Nanobody variants against a bacterial glutaredoxin

The target was a bacterial glutaredoxin, a small thiol-disulfide oxidoreductase.

Target sequence: MSSVIVYTGILCGFCDRAKGLLKEKNIKFKEINIFEQPEKKDEMINLSGGRMTVPQIFIGNKHIGGWDDLYKLNNEGHLENILKSEGIE

The site comprised target loop residues G9 to L11, I34 to Q37 and M52 to V54, along with the helical stretch P38 to K41.

Starting nanobody: QLQLVESGGGLVQAGGSMRLSCAASGSISHYIMGWHRQAPGKQRELVAAIAGERLIYDDSVKGRFTISRDNTKNTVYLQMNSLKVEDTAVYYCARITNRGGIFPFYWGQGTQVTVSS

Folding the sequences together gives this model.
Amino acid sequence: MSSVIVYTGILCGFCDRAKGLLKEKNIKFKEINIFEQPEKKDEMINLSGGRMTVPQIFIGNKHIGGWDDLYKLNNEGHLENILKSEGIE
Amino acid sequence: QLQLVESGGGLVQAGGSMRLSCAASGSISHYIMGWHRQAPGKQRELVAAIAGERLIYDDSVKGRFTISRDNTKNTVYLQMNSLKVEDTAVYYCARITNRGGIFPFYWGQGTQVTVSS
Repeated sequence: MSSVIVYTGILCGFCDRAKGLLKEKNIKFKEINIFEQPEKKDEMINLSGGRMTVPQIFIGNKHIGGWDDLYKLNNEGHLENILKSEGIE
Repeated sequence: QLQLVESGGGLVQAGGSMRLSCAASGSISHYIMGWHRQAPGKQRELVAAIAGERLIYDDSVKGRFTISRDNTKNTVYLQMNSLKVEDTAVYYCARITNRGGIFPFYWGQGTQVTVSS
């Protein structure tokens, strides 16, 4: 089952913005907080091809990037198409 | 460079209390300081943290554990009360920052806490 995953941390304004956008658009997601689970930081880096910052957003198997990447996708009208292509409605 | 040295661990009976200390070789006053633990066969997980005035606790320890710091001694404490067998783990002190979302962790060597039934 494909899902939306957001890697987050503590005191992270961009994490709040990413989650806020997903919530506003009624997109369910799983939050993985790397401050709470430090080994998940290595997982995030590996899956993102080396990105070390939170947030990191994954839609199904596709690595979207961080807040700026998600914001750009949404503003360009491409977010819904990516959700459909990854089997997320 | 930065050294974090945990002390105070050991063997304790269930229901008992124990206080862990973490002495830092440098200032801790502008950092997030925390305790994580690694139980046998598990990955390291948050126990408690202190970020400025904010106190953060894992739900499994809320009401039983108290984190505090003394910035003049560069020391962080974890008071553990009403200990349970499932609290058995190696407890690691951590200094954490948020550098533009990167979150570097600096870990101590760990101190073993064993809770017997």

Numbering is sequential along each chain, with no antibody scheme, and residues are the nanobody's unless labelled as the target's. However believable they look, all structures and binding effects here were predicted, never measured.

1. A51V+T97D gave a predicted gain over the starting design. In CDR2, A51 had only grazed target L11, whereas the larger valine packed against target I10 and L11. CDR3 position 97 made no lasting contact either way. The added nonpolar packing may have outweighed the loss of hydrogen bonds from N98 and G101 to the target backbone. This became the current lead.

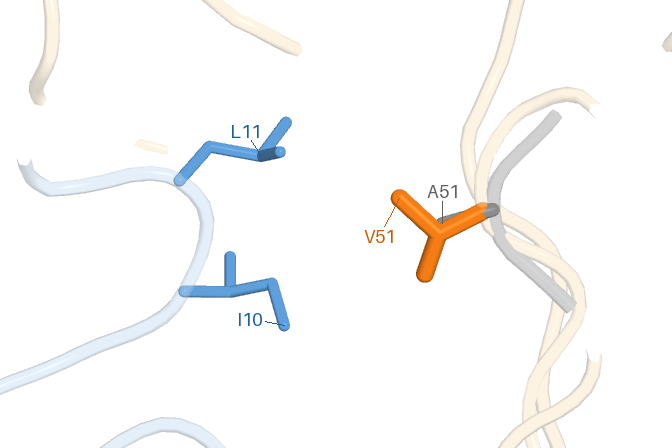
A51V beside target I10 and L11, with the old side chain gray, the new one orange and target residues blue. Each close-up shows one of several predicted models, with close polar atoms joined by dashes; the description keeps to bonds found in a majority of the models.

2. V51A+N98I+R99S+P104N was expected to enhance affinity greatly. Although position 51 gave up its packing, two previously unengaged CDR3 positions joined the interface: I98 lay against target I10, and N104 hydrogen-bonded to target K41. Position 99 stayed out of contact. G101 regained its backbone bond to target V54, and F103 exchanged target L11 for G9 and I34. A better-seated CDR3 was the likely reason, and all four mutations were carried forward.

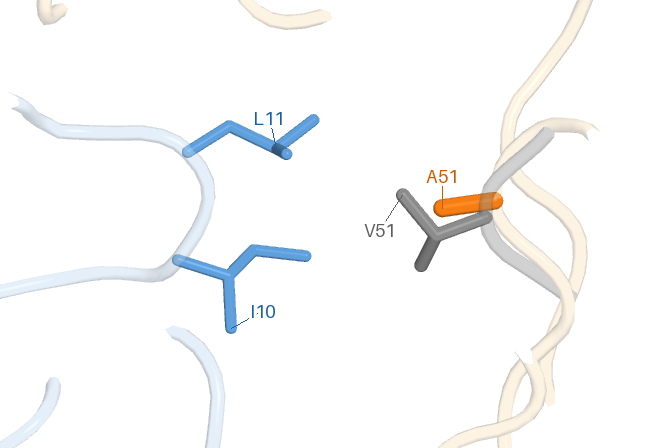
V51A near target I10 and L11.

3. For G100V+F105L, the predicted effect was strongly negative. The F105 ring in CDR3 had rested on target F35 and P38, and leucine held neither. Contacts from I32, R44 and I98 also disappeared, while position 100 still only brushed target T53. Aromatic rings pack well against both phenylalanine and proline, so losing this one probably loosened the interface.

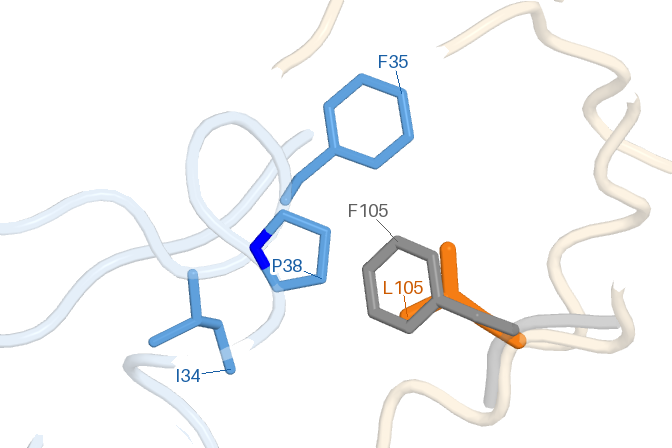
F105L with target I34, F35 and P38.

4. A51V+F103Y was predicted to be deleterious. Valine again reached target I10 and L11, as in design 1, which cast suspicion on the tyrosine. F103 had nestled among target G9, I10, I34, F35 and V54. Y103 hydrogen-bonded to the backbone of target I10 but stopped packing against that residue and V54. N104 also lost target K41, and F105 lost target F35, suggesting that accommodating the hydroxyl shifted the loop.

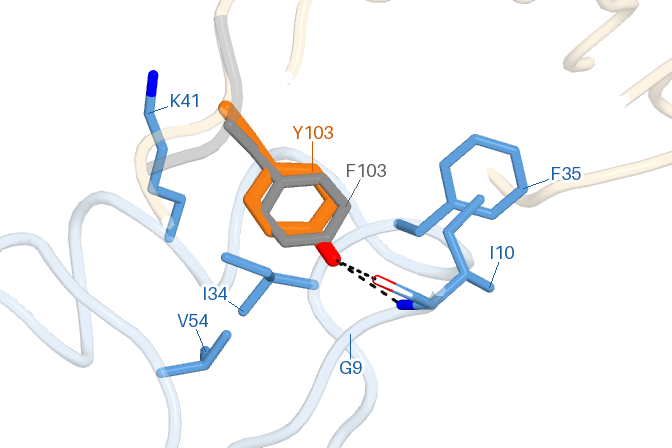
F103Y among target G9, I10, I34, F35, K41 and V54.

5. I32Y+F103V brought a predicted loss. In CDR1, I32 had touched target F35, but tyrosine lay against target L11 instead. The small V103 kept its backbone bond to target K41 yet packed only against target I34. Both mutations thus withdrew a side chain from target F35, which may have been the cost.

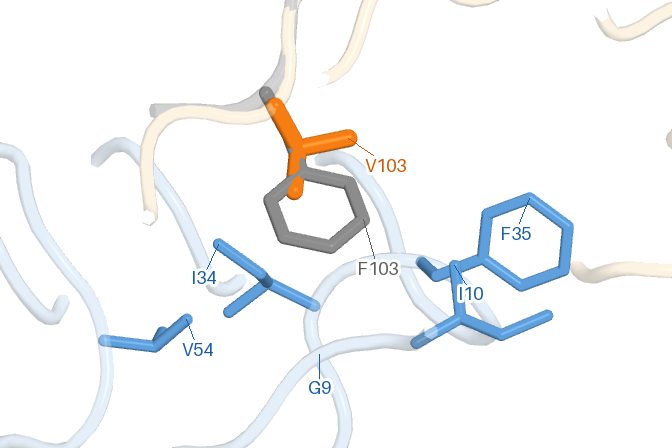
F103V among target G9, I10, I34, F35 and V54.

6. R54Y+G101A was expected to reduce affinity. R54 in CDR2 had scarcely reached target L11, and tyrosine found no stable partner. A101 kept the backbone bond to target V54 and added packing there. These contacts did not explain the result, although the loop may need glycine's conformational freedom.

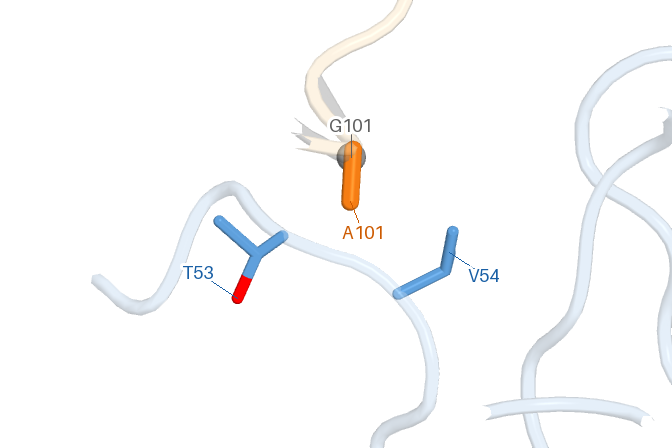
G101A next to target T53 and V54.

7. G101A+I102L produced a large predicted loss. In CDR3, I102 had covered target M52 and T53, while leucine, which branches farther from the backbone, reached only the methionine. A101 picked up target T53, but I98 left target I10 and N104 lost its bond to target K41. Two conservative changes apparently disturbed much of the loop.

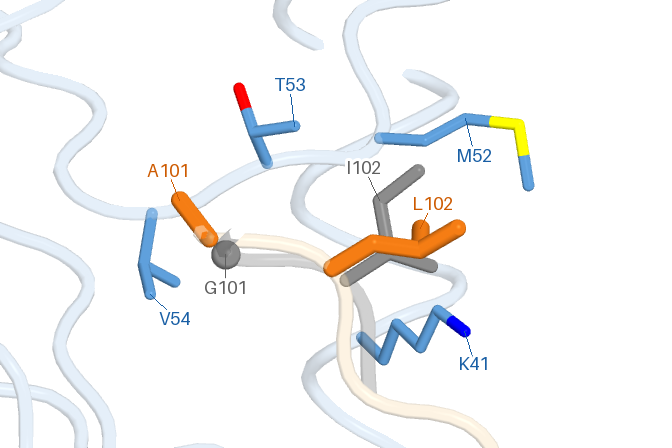
G101A+I102L with target K41, M52, T53 and V54.

8. R54Q+F105M was predicted to be strongly deleterious. Position 54 remained marginal, and methionine preserved the contacts with target F35 and P38. Nearby, however, I32 slid from target F35 to L11, F103 also left target F35, and I98 left target I10. A flexible chain perhaps could not support this cluster as the rigid ring had.

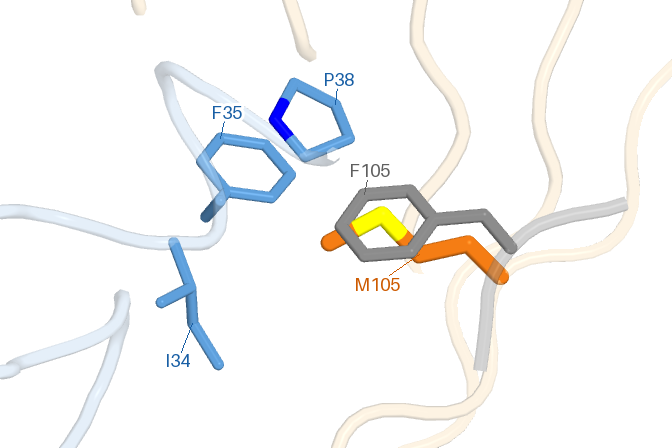
F105M beside target I34, F35 and P38.

9. G100R+G101Y+F103N+N104T was expected to reduce affinity sharply. R100 stayed peripheral, and Y101 added packing against target C12, F14 and V54. The polar N103 bonded to the backbone of target I10 but surrendered most of phenylalanine's packing, and T104 lost the hydrogen bond to target K41. The new contacts seemingly could not repay those losses.

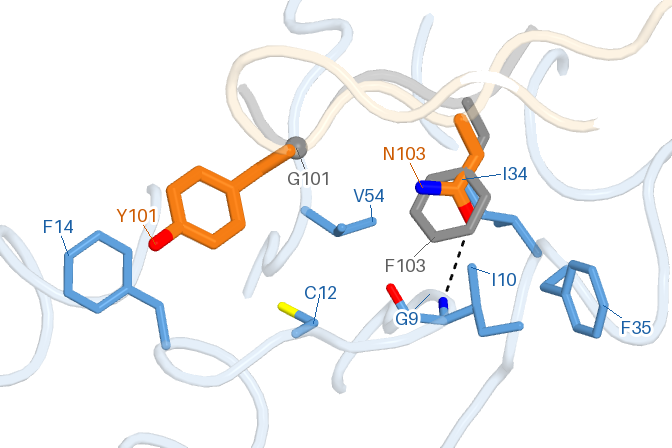
G101Y+F103N amid target G9, I10, C12, F14, I34, F35 and V54.

10. With I28G+I32L+F103Y+N104P, the predicted effect was heavily negative. CDR1 position 28 had no stable contact before or after, and L32 added target I10. Y103 again bonded to the target backbone, this time losing target I34 and F35. Proline, with no hydrogen-bonding side chain, hardly met target K41. I98 and I102 also shed packing, so several causes were possible.

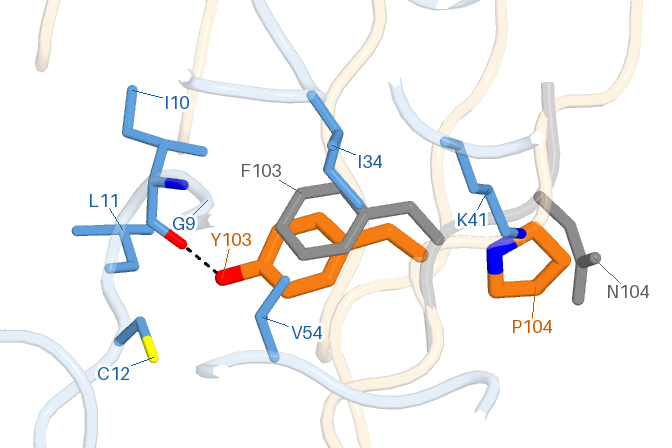
F103Y+N104P with target G9 to C12, I34, K41 and V54.

11. I98W+F103L led to a predicted loss. The bulky W98 sat on target V54 instead of I10, while L103 kept target I10, I34 and F35 but lost G9 and V54. The hydrogen bonds from G101 and N104 vanished, as did I102's contact with target T53. Tryptophan may have crowded the loop out of position.

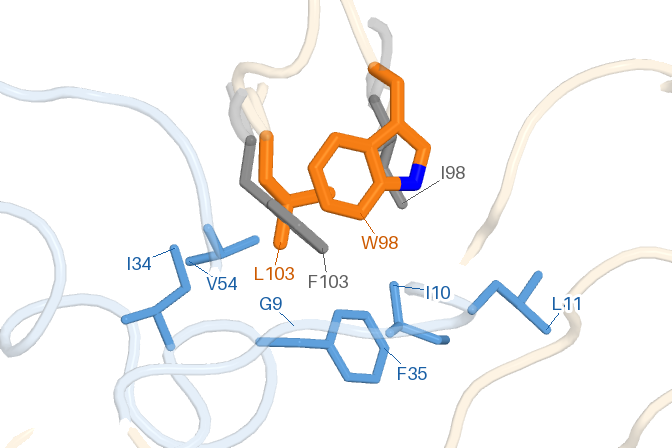
I98W+F103L near target G9 to L11, I34, F35 and V54.

12. I32L+M33Q was predicted to be neutral. Leucine retained target F35 and added target I10, and neighbouring CDR1 position 33 stayed out of contact. Position 32 appeared to accept either aliphatic side chain, but the current lead was unchanged.

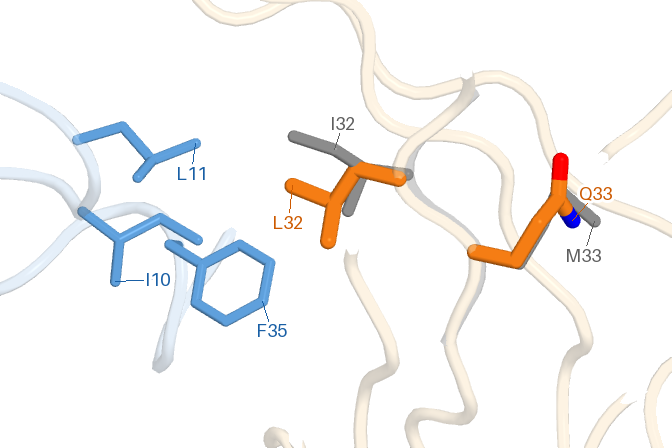
I32L+M33Q with target I10, L11 and F35.

13. I32L+F105R was expected to reduce affinity severely. No reliable binding arrangement emerged, so the new contacts could not be read. Since I32L had been tolerated in design 12, the likelier cause was placing a charged arginine where the ring had met nonpolar target F35 and P38.

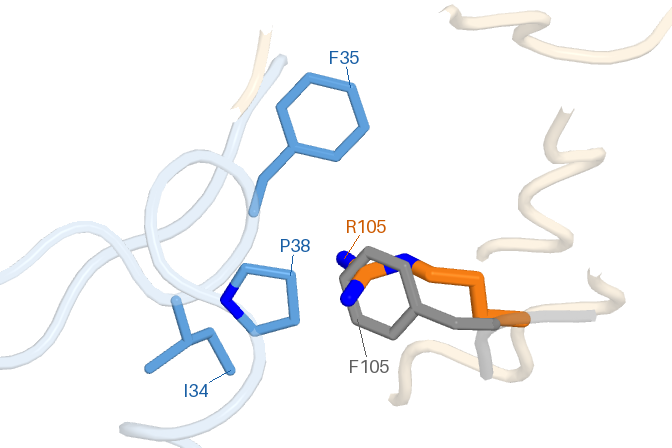
F105R shown with target I34, F35 and P38.

14. For A51V+N104D, the predicted effect was positive. Valine restored the packing against target I10 and L11 that alanine lacked. Aspartate, similar in size to asparagine but negatively charged, turned the hydrogen bond with target K41 into a salt bridge. Either or both could have contributed, and the pair entered the current lead.

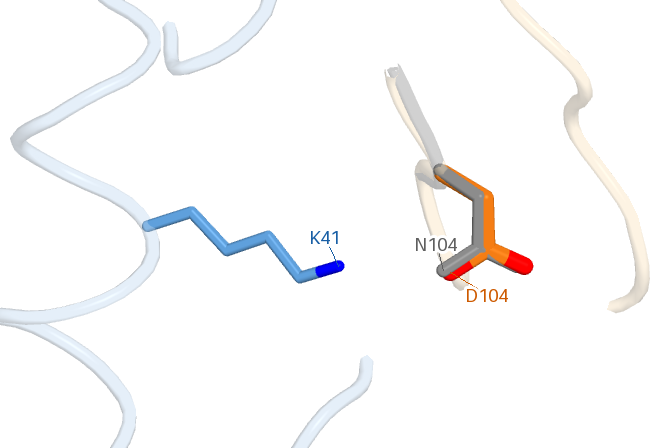
N104D beside target K41.

15. G100A+F103V left predicted affinity about the same and was not kept. Position 100 still only skimmed target T53. V103 retained the backbone bond to target K41, but its packing shrank to target I34 alone. The contacts did not explain why this cost so little. Unlike design 5, this one had I32, V51 and D104, which may have cushioned the change.

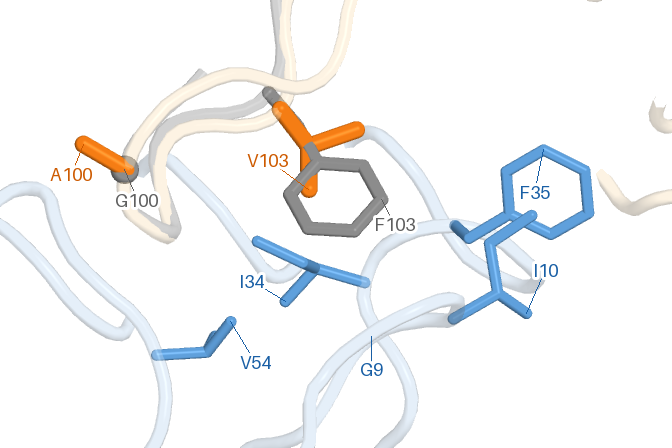
G100A+F103V with target G9, I10, I34, F35 and V54.

16. I98T+F103Y was predicted to be deleterious. The smaller, more polar threonine gave up target I10 and only grazed target L11. Y103 once more bonded to the backbone of target I10, while losing target F35. The extra hydrogen bond probably failed to make up for the missing hydrophobic contact.

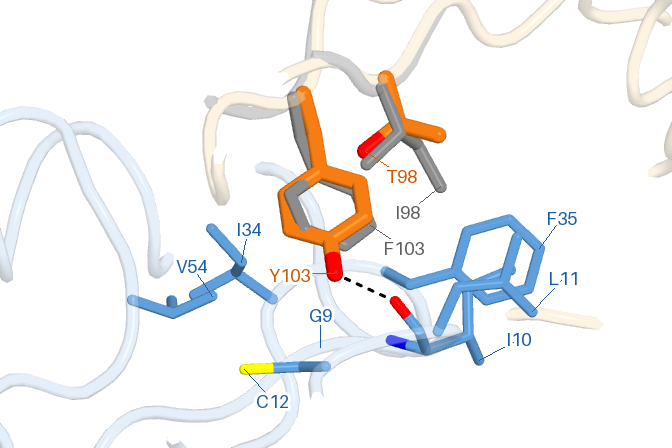
I98T+F103Y among target G9 to C12, I34, F35 and V54.

17. G101N+F103W resulted in a large predicted loss. Tryptophan kept all of phenylalanine's partners, and N101 retained the backbone bond to target V54 while adding packing, so the contacts offered no explanation. Strain from replacing glycine or from fitting a larger ring was possible.

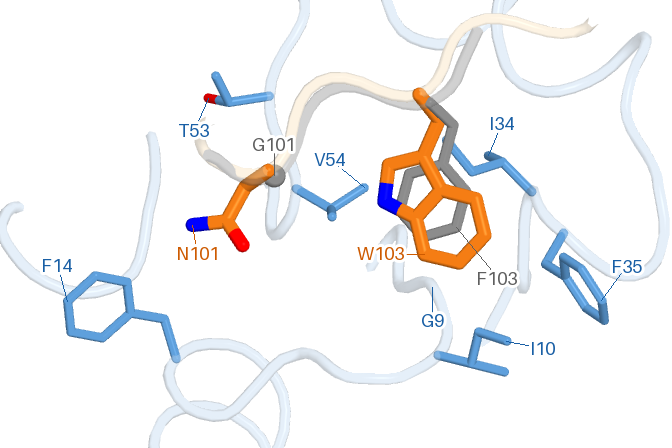
G101N+F103W with target G9, I10, F14, I34, F35, T53 and V54.

Design 14 was the best overall, carrying A51V+T97D+N98I+R99S+P104D relative to the start, for a large predicted gain.

Final sequence: QLQLVESGGGLVQAGGSMRLSCAASGSISHYIMGWHRQAPGKQRELVAAIVGERLIYDDSVKGRFTISRDNTKNTVYLQMNSLKVEDTAVYYCARIDISGGIFDFYWGQGTQVTVSS

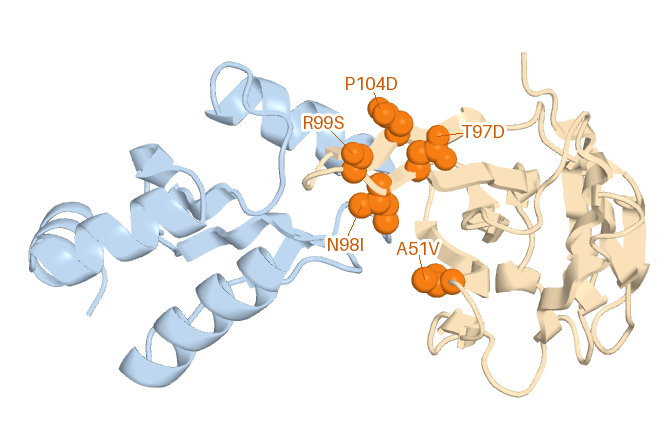
The whole final complex, with the target pale blue, the nanobody pale orange and side chains that differ from the start as orange spheres.

The predictions favored a hydrophobic surround for target F35 and P38, supplied by I32, A49, I96, F103 and F105 together with framework L46 and W107. Framework H36 and L46 added hydrogen bonds to the target backbone. Aliphatic V51 and I98 covered the patch at target I10 and L11, and I102 covered target M52 and T53. Complementary charges completed the interface, with D104 facing target K41 and R44 facing target E39.

Because mutations always came in groups, individual preferences remained inferences. The predictions argued most clearly for keeping phenylalanine at 105, as designs with leucine, methionine or arginine there all fared much worse. They also favored glycine at 101, isoleucine at 98 and 102, and aspartate or asparagine at 104. Phenylalanine was the safest choice at 103, although valine was tolerated in one background. The changes to avoid, by these predictions, were polar or larger side chains at 103, any side chain at 101, and loss of the ring at 105.